Q: The target is a bacterial type II toxin-antitoxin system mRNA interferase toxin of the RelE/StbE family.

Target sequence: MPWFRLAFRPDVVADLRVADPAMAQRLFDKTKWLASNVDNLRHEPVSADLPGIHKYAVGDWRIFYSIDRTEQLVDIHHIHHAAPTQGARPA

Starting nanobody sequence: QLQLVESGGGLVQAGGSLRLSCTASGSAILMGWFRQGPGKEREFVAYISNDGSIIYYADSVKGRFTISRDNAKNTLYLQMNSLKSEDTAVYYCAAVLNLADGWDVWGKGTRVTVSS

The predicted pose of the binder on its target:
């Protein structure tokens, strides 16, 4: 089973700096886990209107990513804190 | 405020071709096309990322439609070939500014009618 390479778009580093160190580590470990398990997971779309962009929840955080199977790449686009009292639910 | 203006709609015979344009007042991380046929819900057609590295099509248009963009002109295109009567719809340009918020910005639409 081939694993996928992992890449982070530039804004993701800033996203991770917002999280406390323990959560930042959890988020980072989960991105590695996603790249190692591409073919073993059902990848949840952000919405039916955004096929190919997926989301994964880690507590109140969301990892947004895409999968390029030709390049065997998991590309992390954004890591977002969806605070329980502030966030609007995605459609 | 980002604004999107579509153009290029019209009447075309089945089997024909048409190219839609959408001029944006600024940039977005994703831009795409949606359509709404008579009495139907709005449906996804295609999207493209700002750098062109991600392109997606609805199954109903794969192989017939091509999305592209010209970032120097802030313009999104939809080349529609082999048009069918079921492609008749108002076509909307849309943009994603933040993935958490989804498709935030919408144009007013351009009408495409495919006659048999």
């Amino acid at each position: 089973m081939p694993w996928f390479r992992l890449a982070f778009r530039p804004d993701v580093v800033a996203d991770l700096r917002v999280a406390d160190p323990a959560m930042a580590q959890r988020l980072f470990d989960k991105t590695k886990w996603l790249a190692s398990n591409v073919d073993n997971l059902r990848h949840e779309p952000v919405s039916a209107d955004l096929p190919g962009i997926h989301k994964y929840a880690v507590g109140d955080w969301r990892i947004f990513y895409s999968i390029d199977r030709t390049e065997q790449l998991v590309d992390i686009h954004h890591i977002h804190h969806a605070a329980p009292t502030q966030g609007a639910r995605p459609a | 405020q980002l604004q999107l203006v579509e153009s290029g709609g019209g009447l075309v015979q089945a089997g024909g071709s048409l190219r839609l344009s959408c001029t944006a007042s600024g940039s977005a991380i994703l831009m795409g096309w949606f359509r709404q046929g008579p009495g139907k819900e709005r449906e996804f057609v295609a999207y493209i990322s700002n750098d062109g590295s991600i392109i997606y099509y609805a199954d109903s248009v794969k192989g017939r439609f091509t999305i592209s963009r010209d970032n120097a002109k802030n313009t999104l295109y939809l080349q529609m070939n082999s048009l069918k009567s079921e492609d008749t719809a108002v076509y909307y340009c849309a943009a994603v500014l933040n993935l958490a918020d989804g498709w935030d910005v919408w144009g007013k639409g351009t009408r495409v009618t495919v006659s048999s």

A: Every structure and binding outcome here is a computed prediction, and none is a measurement.

Q: Numbering each chain sequentially, is this binder improved by I to D at position 29?

A: It appears so, in the prediction. The isoleucine has no steady contact, whereas the aspartate forms a salt bridge with target R9, and binder N98 gains a hydrogen bond to target H78. Placing a negative charge near the arginine plausibly helps. This variant becomes the reference, the best design so far, on which the next trial builds.

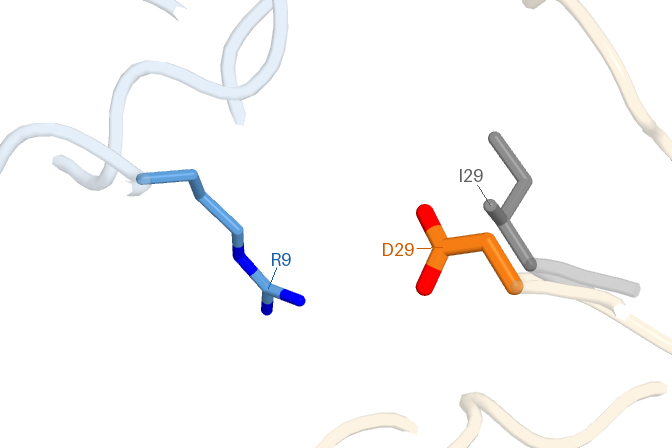
I to D at position 29 beside target R9, with the old side chain gray, the new one orange and target residues blue. These views use one predicted model apiece and draw its polar contacts as dashes; the text counts only contacts that most of the models share.

Q: Is L to R at position 97 deleterious to binding of the target?

A: No, it is predicted to be neutral. Neither side chain keeps a contact with the target, which may be why the added charge matters little here. The reference keeps L97.

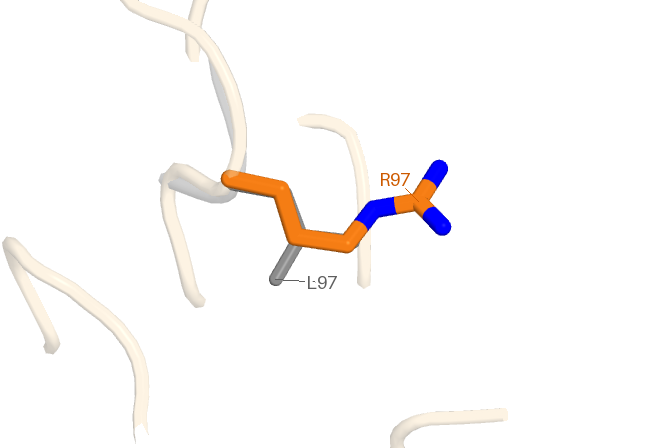
L to R at position 97, with no target residue near enough to draw.

Q: If the binder had S to T at position 53, would it lose grip on the target?

A: No, its modelled grip stays about the same. Serine only grazes target R9, while threonine hydrogen-bonds to it, but that bond brings no evident benefit. The swap is set aside.

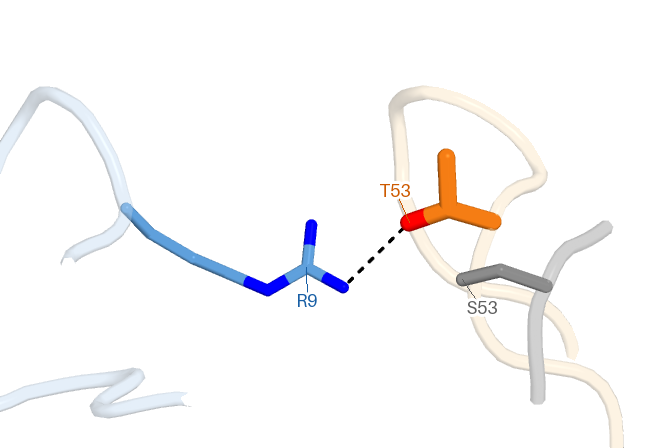
S to T at position 53, with target R9.

Q: Predict the consequence of Y to A at position 47 for target engagement.

A: Probably far weaker engagement. The tyrosine lies against target L50 and P51 and hydrogen-bonds to the P51 backbone. With alanine, the binder cannot be placed reliably on the target, presumably because a methyl group replaces neither the ring's surface nor its hydroxyl. Y47 stays.

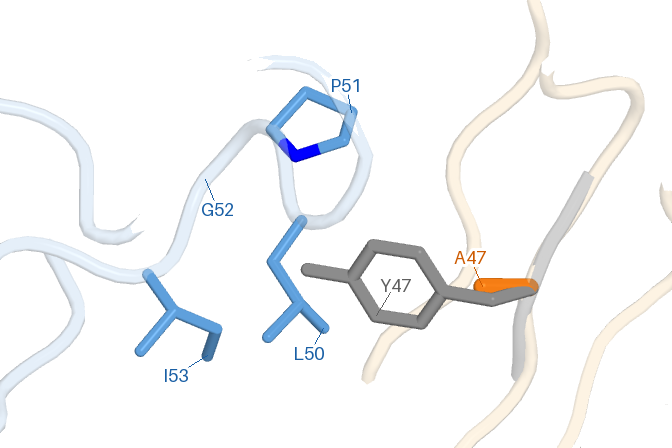
Y to A at position 47, overlaid on the earlier pose, with target L50, P51, G52 and I53.

Q: How is the thermodynamic favourability of binding affected by Y to M at position 56?

A: It is essentially unaffected in the prediction. Tyrosine touches target P51 and G52, while methionine reaches only P51. A flexible nonpolar chain seems an adequate substitute, though the reference retains Y56.

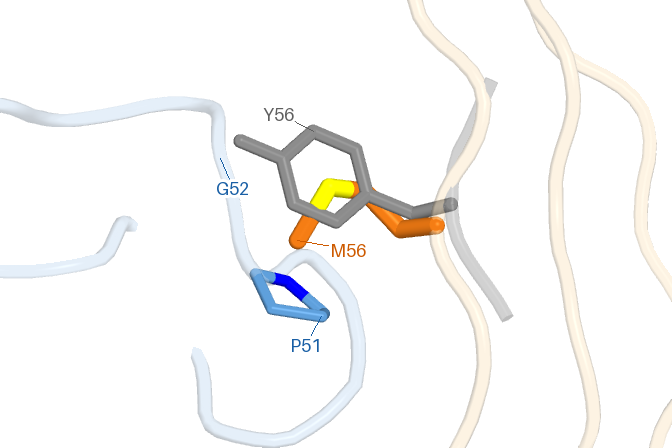
Y to M at position 56, with target P51 and G52.

Q: Is the binder improved by W to K at position 103?

A: It appears not; predicted binding worsens greatly. Tryptophan hydrogen-bonds to the backbone of target D49 and rests against L50, while the lysine variant has no trustworthy bound arrangement. Lysine can donate hydrogen bonds too, but lacks the broad, rigid ring that this target loop seems to favor. W103 stays.

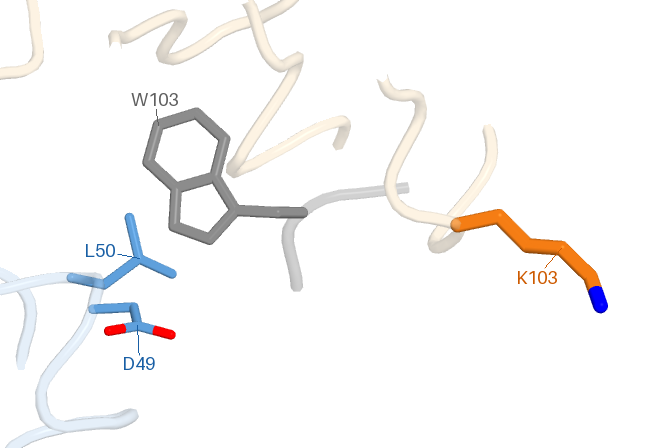
W to K at position 103, overlaid on the earlier pose, with target D49 and L50.

Q: Is I to F at position 54, together with D to L at position 101, deleterious to binding?

A: No; the pair is predicted to be advantageous. Binder I54 only brushes target R9, I53, S66 and H77, whereas the larger phenylalanine settles against the last three. Binder D101 has no steady contact, and L101 just grazes target T85. Elsewhere, binder Y47 gains target I53, while N98 loses its bond to target H78 and A100 loses target H80. The ring's packing is a plausible contributor, but this trial cannot separate the swaps. Both enter the reference.

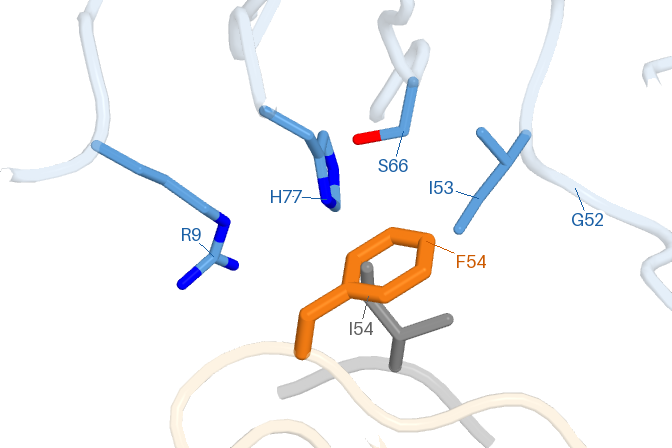
I to F at position 54, with target R9, G52, I53, S66 and H77.

Q: If S to T at position 53 were made on this reference, would it lose grip?

A: No, its grip is expected to tighten. Both serine and threonine now hydrogen-bond to target R9, but with threonine, binder S49 bonds to that arginine too. The branched side chain may steady the local geometry, in a way that depends on the surrounding design. T53 is carried forward.

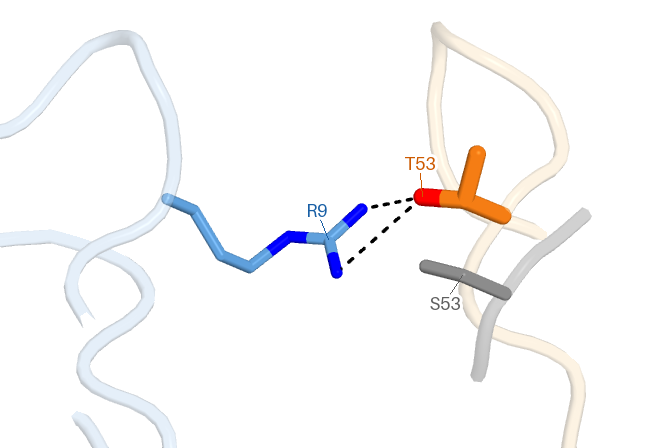
S to T at position 53, with target R9.

Q: What is the likely consequence for engagement of revisiting L to R at position 97?

A: Probably stronger engagement. Again neither residue holds a target contact, although neighbouring binder N98 now leans on target H80. The effect may be indirect, and the contacts do not settle why this swap helps now. R97 joins the reference.

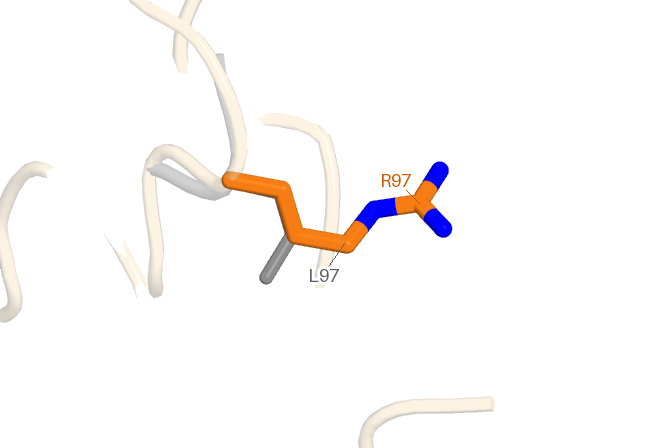
L to R at position 97, with no target residue within drawing distance.

Q: How does Y to F at position 47 affect the favourability of binding?

A: It goes down sharply in the prediction. Phenylalanine still meets target L50 and I53, but loses both the packing and the backbone hydrogen bond at P51. Binder D29, which by now bonds to and rests on target H78, loses those contacts, and binder N98 leaves target H80. Since only a hydroxyl is removed, that group probably helps position the binder. Y47 stays.

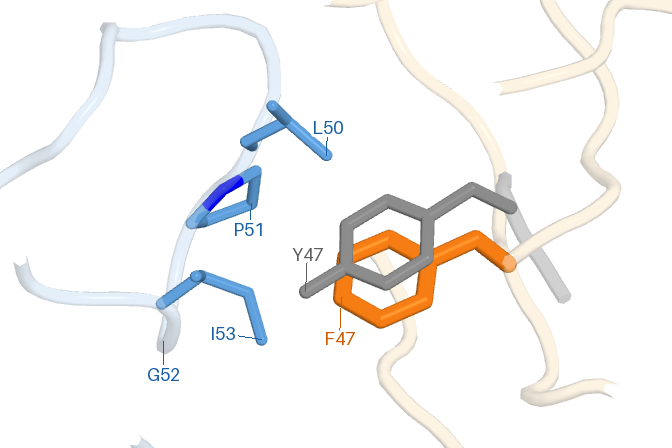
Y to F at position 47, with target L50, P51, G52 and I53.

Q: Is the binder improved by S to R at position 49?

A: It appears not; computed binding worsens. Serine hydrogen-bonds to target R9. Arginine makes a salt bridge with target D75 and a hydrogen bond to H77, but presses its positive charge close to R9. Binder N98 trades target H80 for a bond to H78, which binder D29 loses. Repulsion or crowding may outweigh the new bonds, and S49 stays.

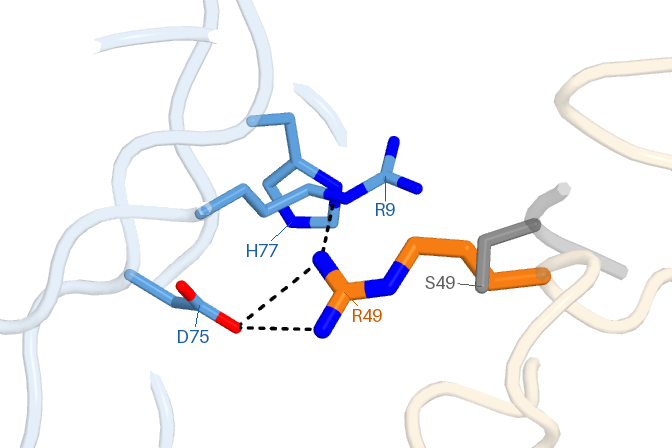
S to R at position 49, with target R9, D75 and H77.

Q: Is D to G at position 51, combined with T to S at position 53, deleterious?

A: Yes, it is predicted to be severely deleterious. Binder D51 forms a salt bridge with target R9 and T53 hydrogen-bonds to it, while neither replacement holds any contact. Binder A100 also loses target F64. Stripping two partners from the arginine is the likely cost, though each swap's share is unknown. Neither is kept.

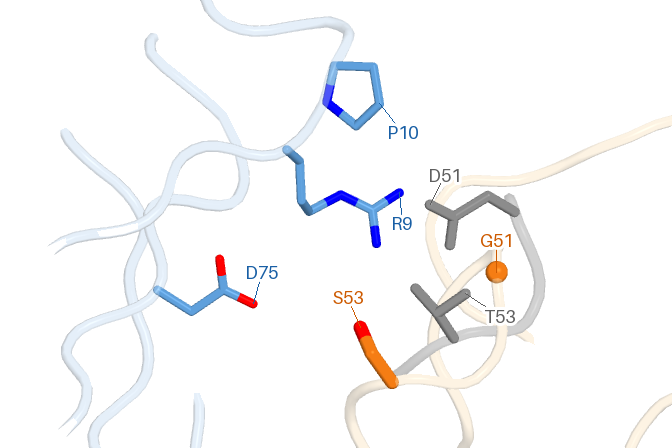
D to G at position 51 and T to S at position 53, with target R9, P10 and D75.

Q: With F to L at position 54, would the binder lose grip?

A: Yes, its modelled grip loosens. Leucine keeps target I53 and S66 but does not reach H77. Binder D29 loses target H78 and Y47 loses target I53, although N98 and L99 pick up target H78 and H77 respectively. An aromatic ring seems to span this patch better, and F54 stays.

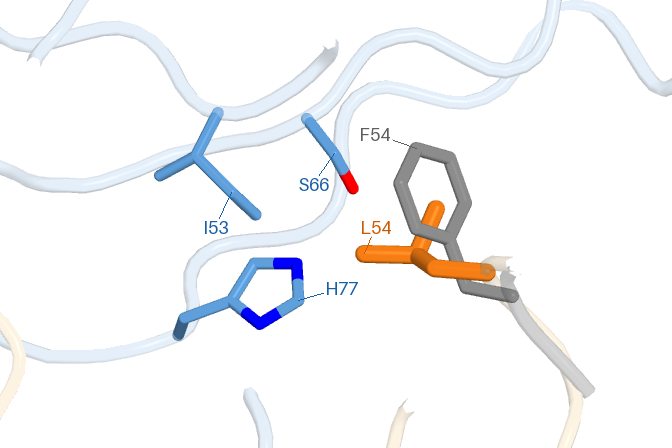
F to L at position 54, the old binder overlaid on the new pose, with target I53, S66 and H77.

Q: Predict what L to W at position 99 does to target engagement.

A: It probably weakens it. Leucine nestles against target I53, F64 and H78, and tryptophan keeps the last two but exchanges I53 for H77. Binder Y47 also loses target I53, and D29 loses target H78. The bulkier ring may nudge neighbouring contacts out of place. The reference keeps L99.

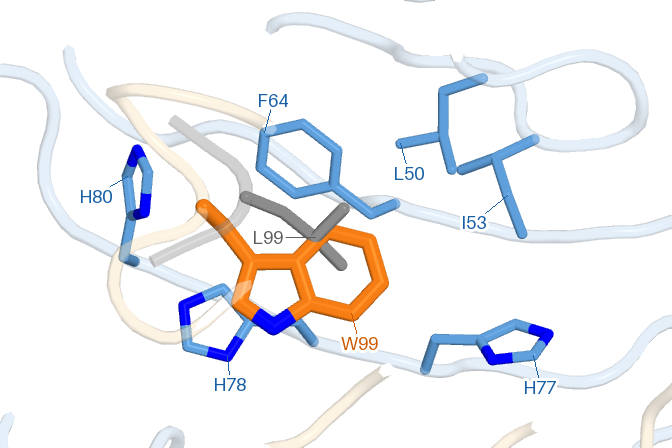
L to W at position 99, with target L50, I53, F64, H77, H78 and H80.

Q: How is the favourability of binding affected by F to Y at position 54?

A: It is computed to be about the same. Tyrosine keeps target S66 and H77, gives up I53 and adds a hydrogen bond to the G52 backbone. The gain and loss may cancel, with either ring able to reach H77. F54 remains.

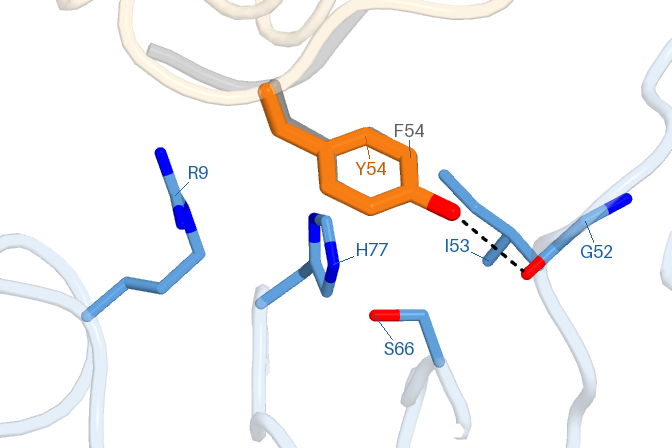
F to Y at position 54, with target R9, G52, I53, S66 and H77.

Q: Is the binder improved by Y to Q at position 47 plus W to Y at position 103?

A: It appears not; predicted binding is far worse. Glutamine preserves the hydrogen bond to the target P51 backbone but none of the packing against L50, P51 and I53. Binder Y103 does the reverse, still touching target D49 and L50 without the D49 backbone bond. Binder R42 gains a salt bridge to target D49, and N98 loses target H80. Each position may need packing and bonding together, though the blame cannot be divided. Both swaps are dropped.

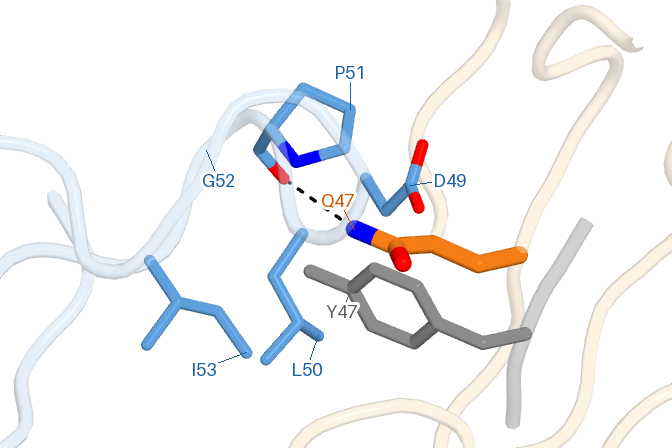
Y to Q at position 47, with target D49, L50, P51, G52 and I53.

Q: Is A to V at position 100 deleterious to binding?

A: No; it is advantageous in the prediction. Alanine touches only target F64, while valine also reaches A82. Its two extra methyl groups probably fill spare room on this nonpolar patch. V100 is carried forward.

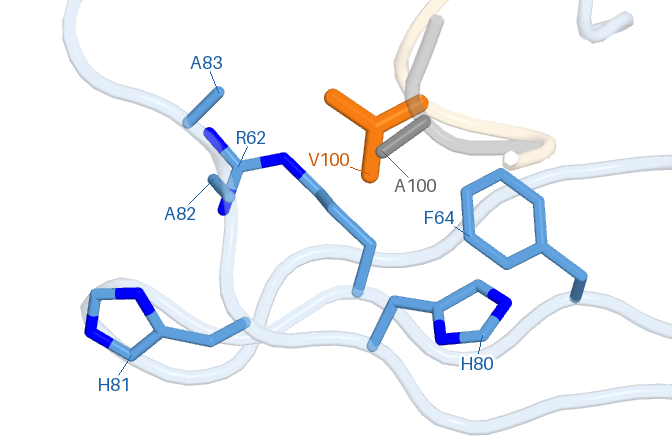
A to V at position 100, with target residues including F64, H80 and A82.

Q: If D to E at position 29 were made, would the binder lose grip?

A: No, its grip is predicted to tighten. Aspartate at this stage hydrogen-bonds to target H78 and H80 and rests on H78. Glutamate bonds only to H80 but lies against both histidines, and binder V100 gains contact with H80. The longer chain keeps the charge, and its extra packing may more than repay the lost bond. E29 enters the reference.

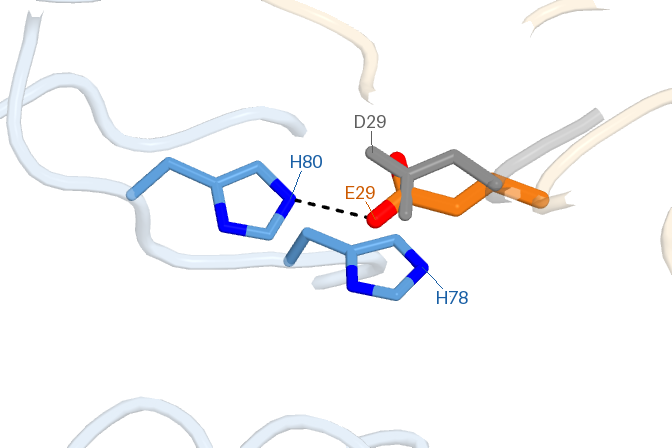
D to E at position 29, with target H78 and H80.

Q: Predict the consequence of S to Y at position 49 for engagement.

A: Probably weaker engagement. Serine now only skims target R9, while tyrosine contacts R9, I53 and H77 and hydrogen-bonds to H77. However, binder L30 and F54 both lose target I53. As with arginine here, a large side chain seems to win its contacts at the expense of others. S49 stays.

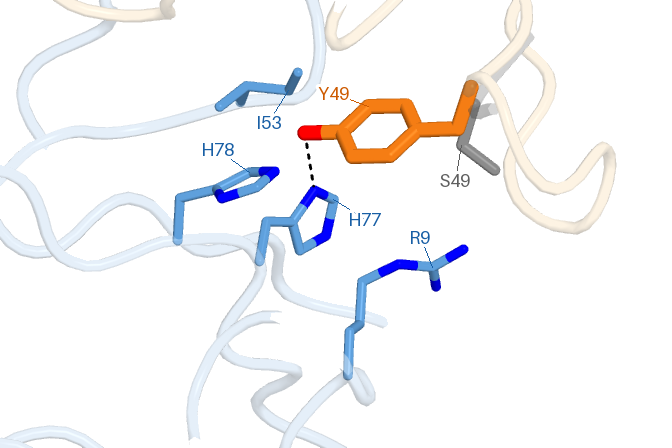
S to Y at position 49, with target R9, I53, H77 and H78.

Q: Which design comes out best overall?

A: The one carrying E29, T53, F54, R97, V100 and L101. It is predicted to bind far better than the starting nanobody, with a confidently modelled interface.

Final sequence: QLQLVESGGGLVQAGGSLRLSCTASGSAELMGWFRQGPGKEREFVAYISNDGTFIYYADSVKGRFTISRDNAKNTLYLQMNSLKSEDTAVYYCAAVRNLVLGWDVWGKGTRVTVSS

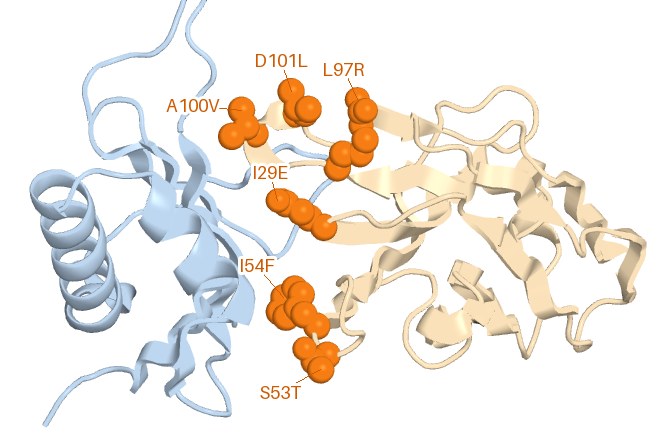
The whole final complex, with the target pale blue, the binder pale orange and side chains that differ from the start as orange spheres.

Q: What does this target want from a binder?

A: Along the target loop from D49 to I53, the predictions favor aromatic side chains that both pack and hydrogen-bond to the backbone, namely binder Y47 and W103. Binder L30, F34, F44 and Y56 add surrounding contacts, and position 56 also tolerates methionine. At target R9, they favor an acidic binder D51 supported by the small hydroxyl-bearing T53 and S49.

Across the target strands bearing F64, S66, H77, H78 and H80, they favor phenylalanine or tyrosine at binder position 54, moderately sized aliphatic residues at 99 and 100, and glutamate at 29. Binder T53 and R97 help only in later designs, so a neutral swap can merit another trial once its surroundings change.

The predictions argue against removing the ring or hydroxyl of binder Y47, putting lysine at 103, or stripping the polar partners from target R9. They also disfavor leucine at 54 and added bulk at 49 or 99, where new contacts come with the loss of existing ones.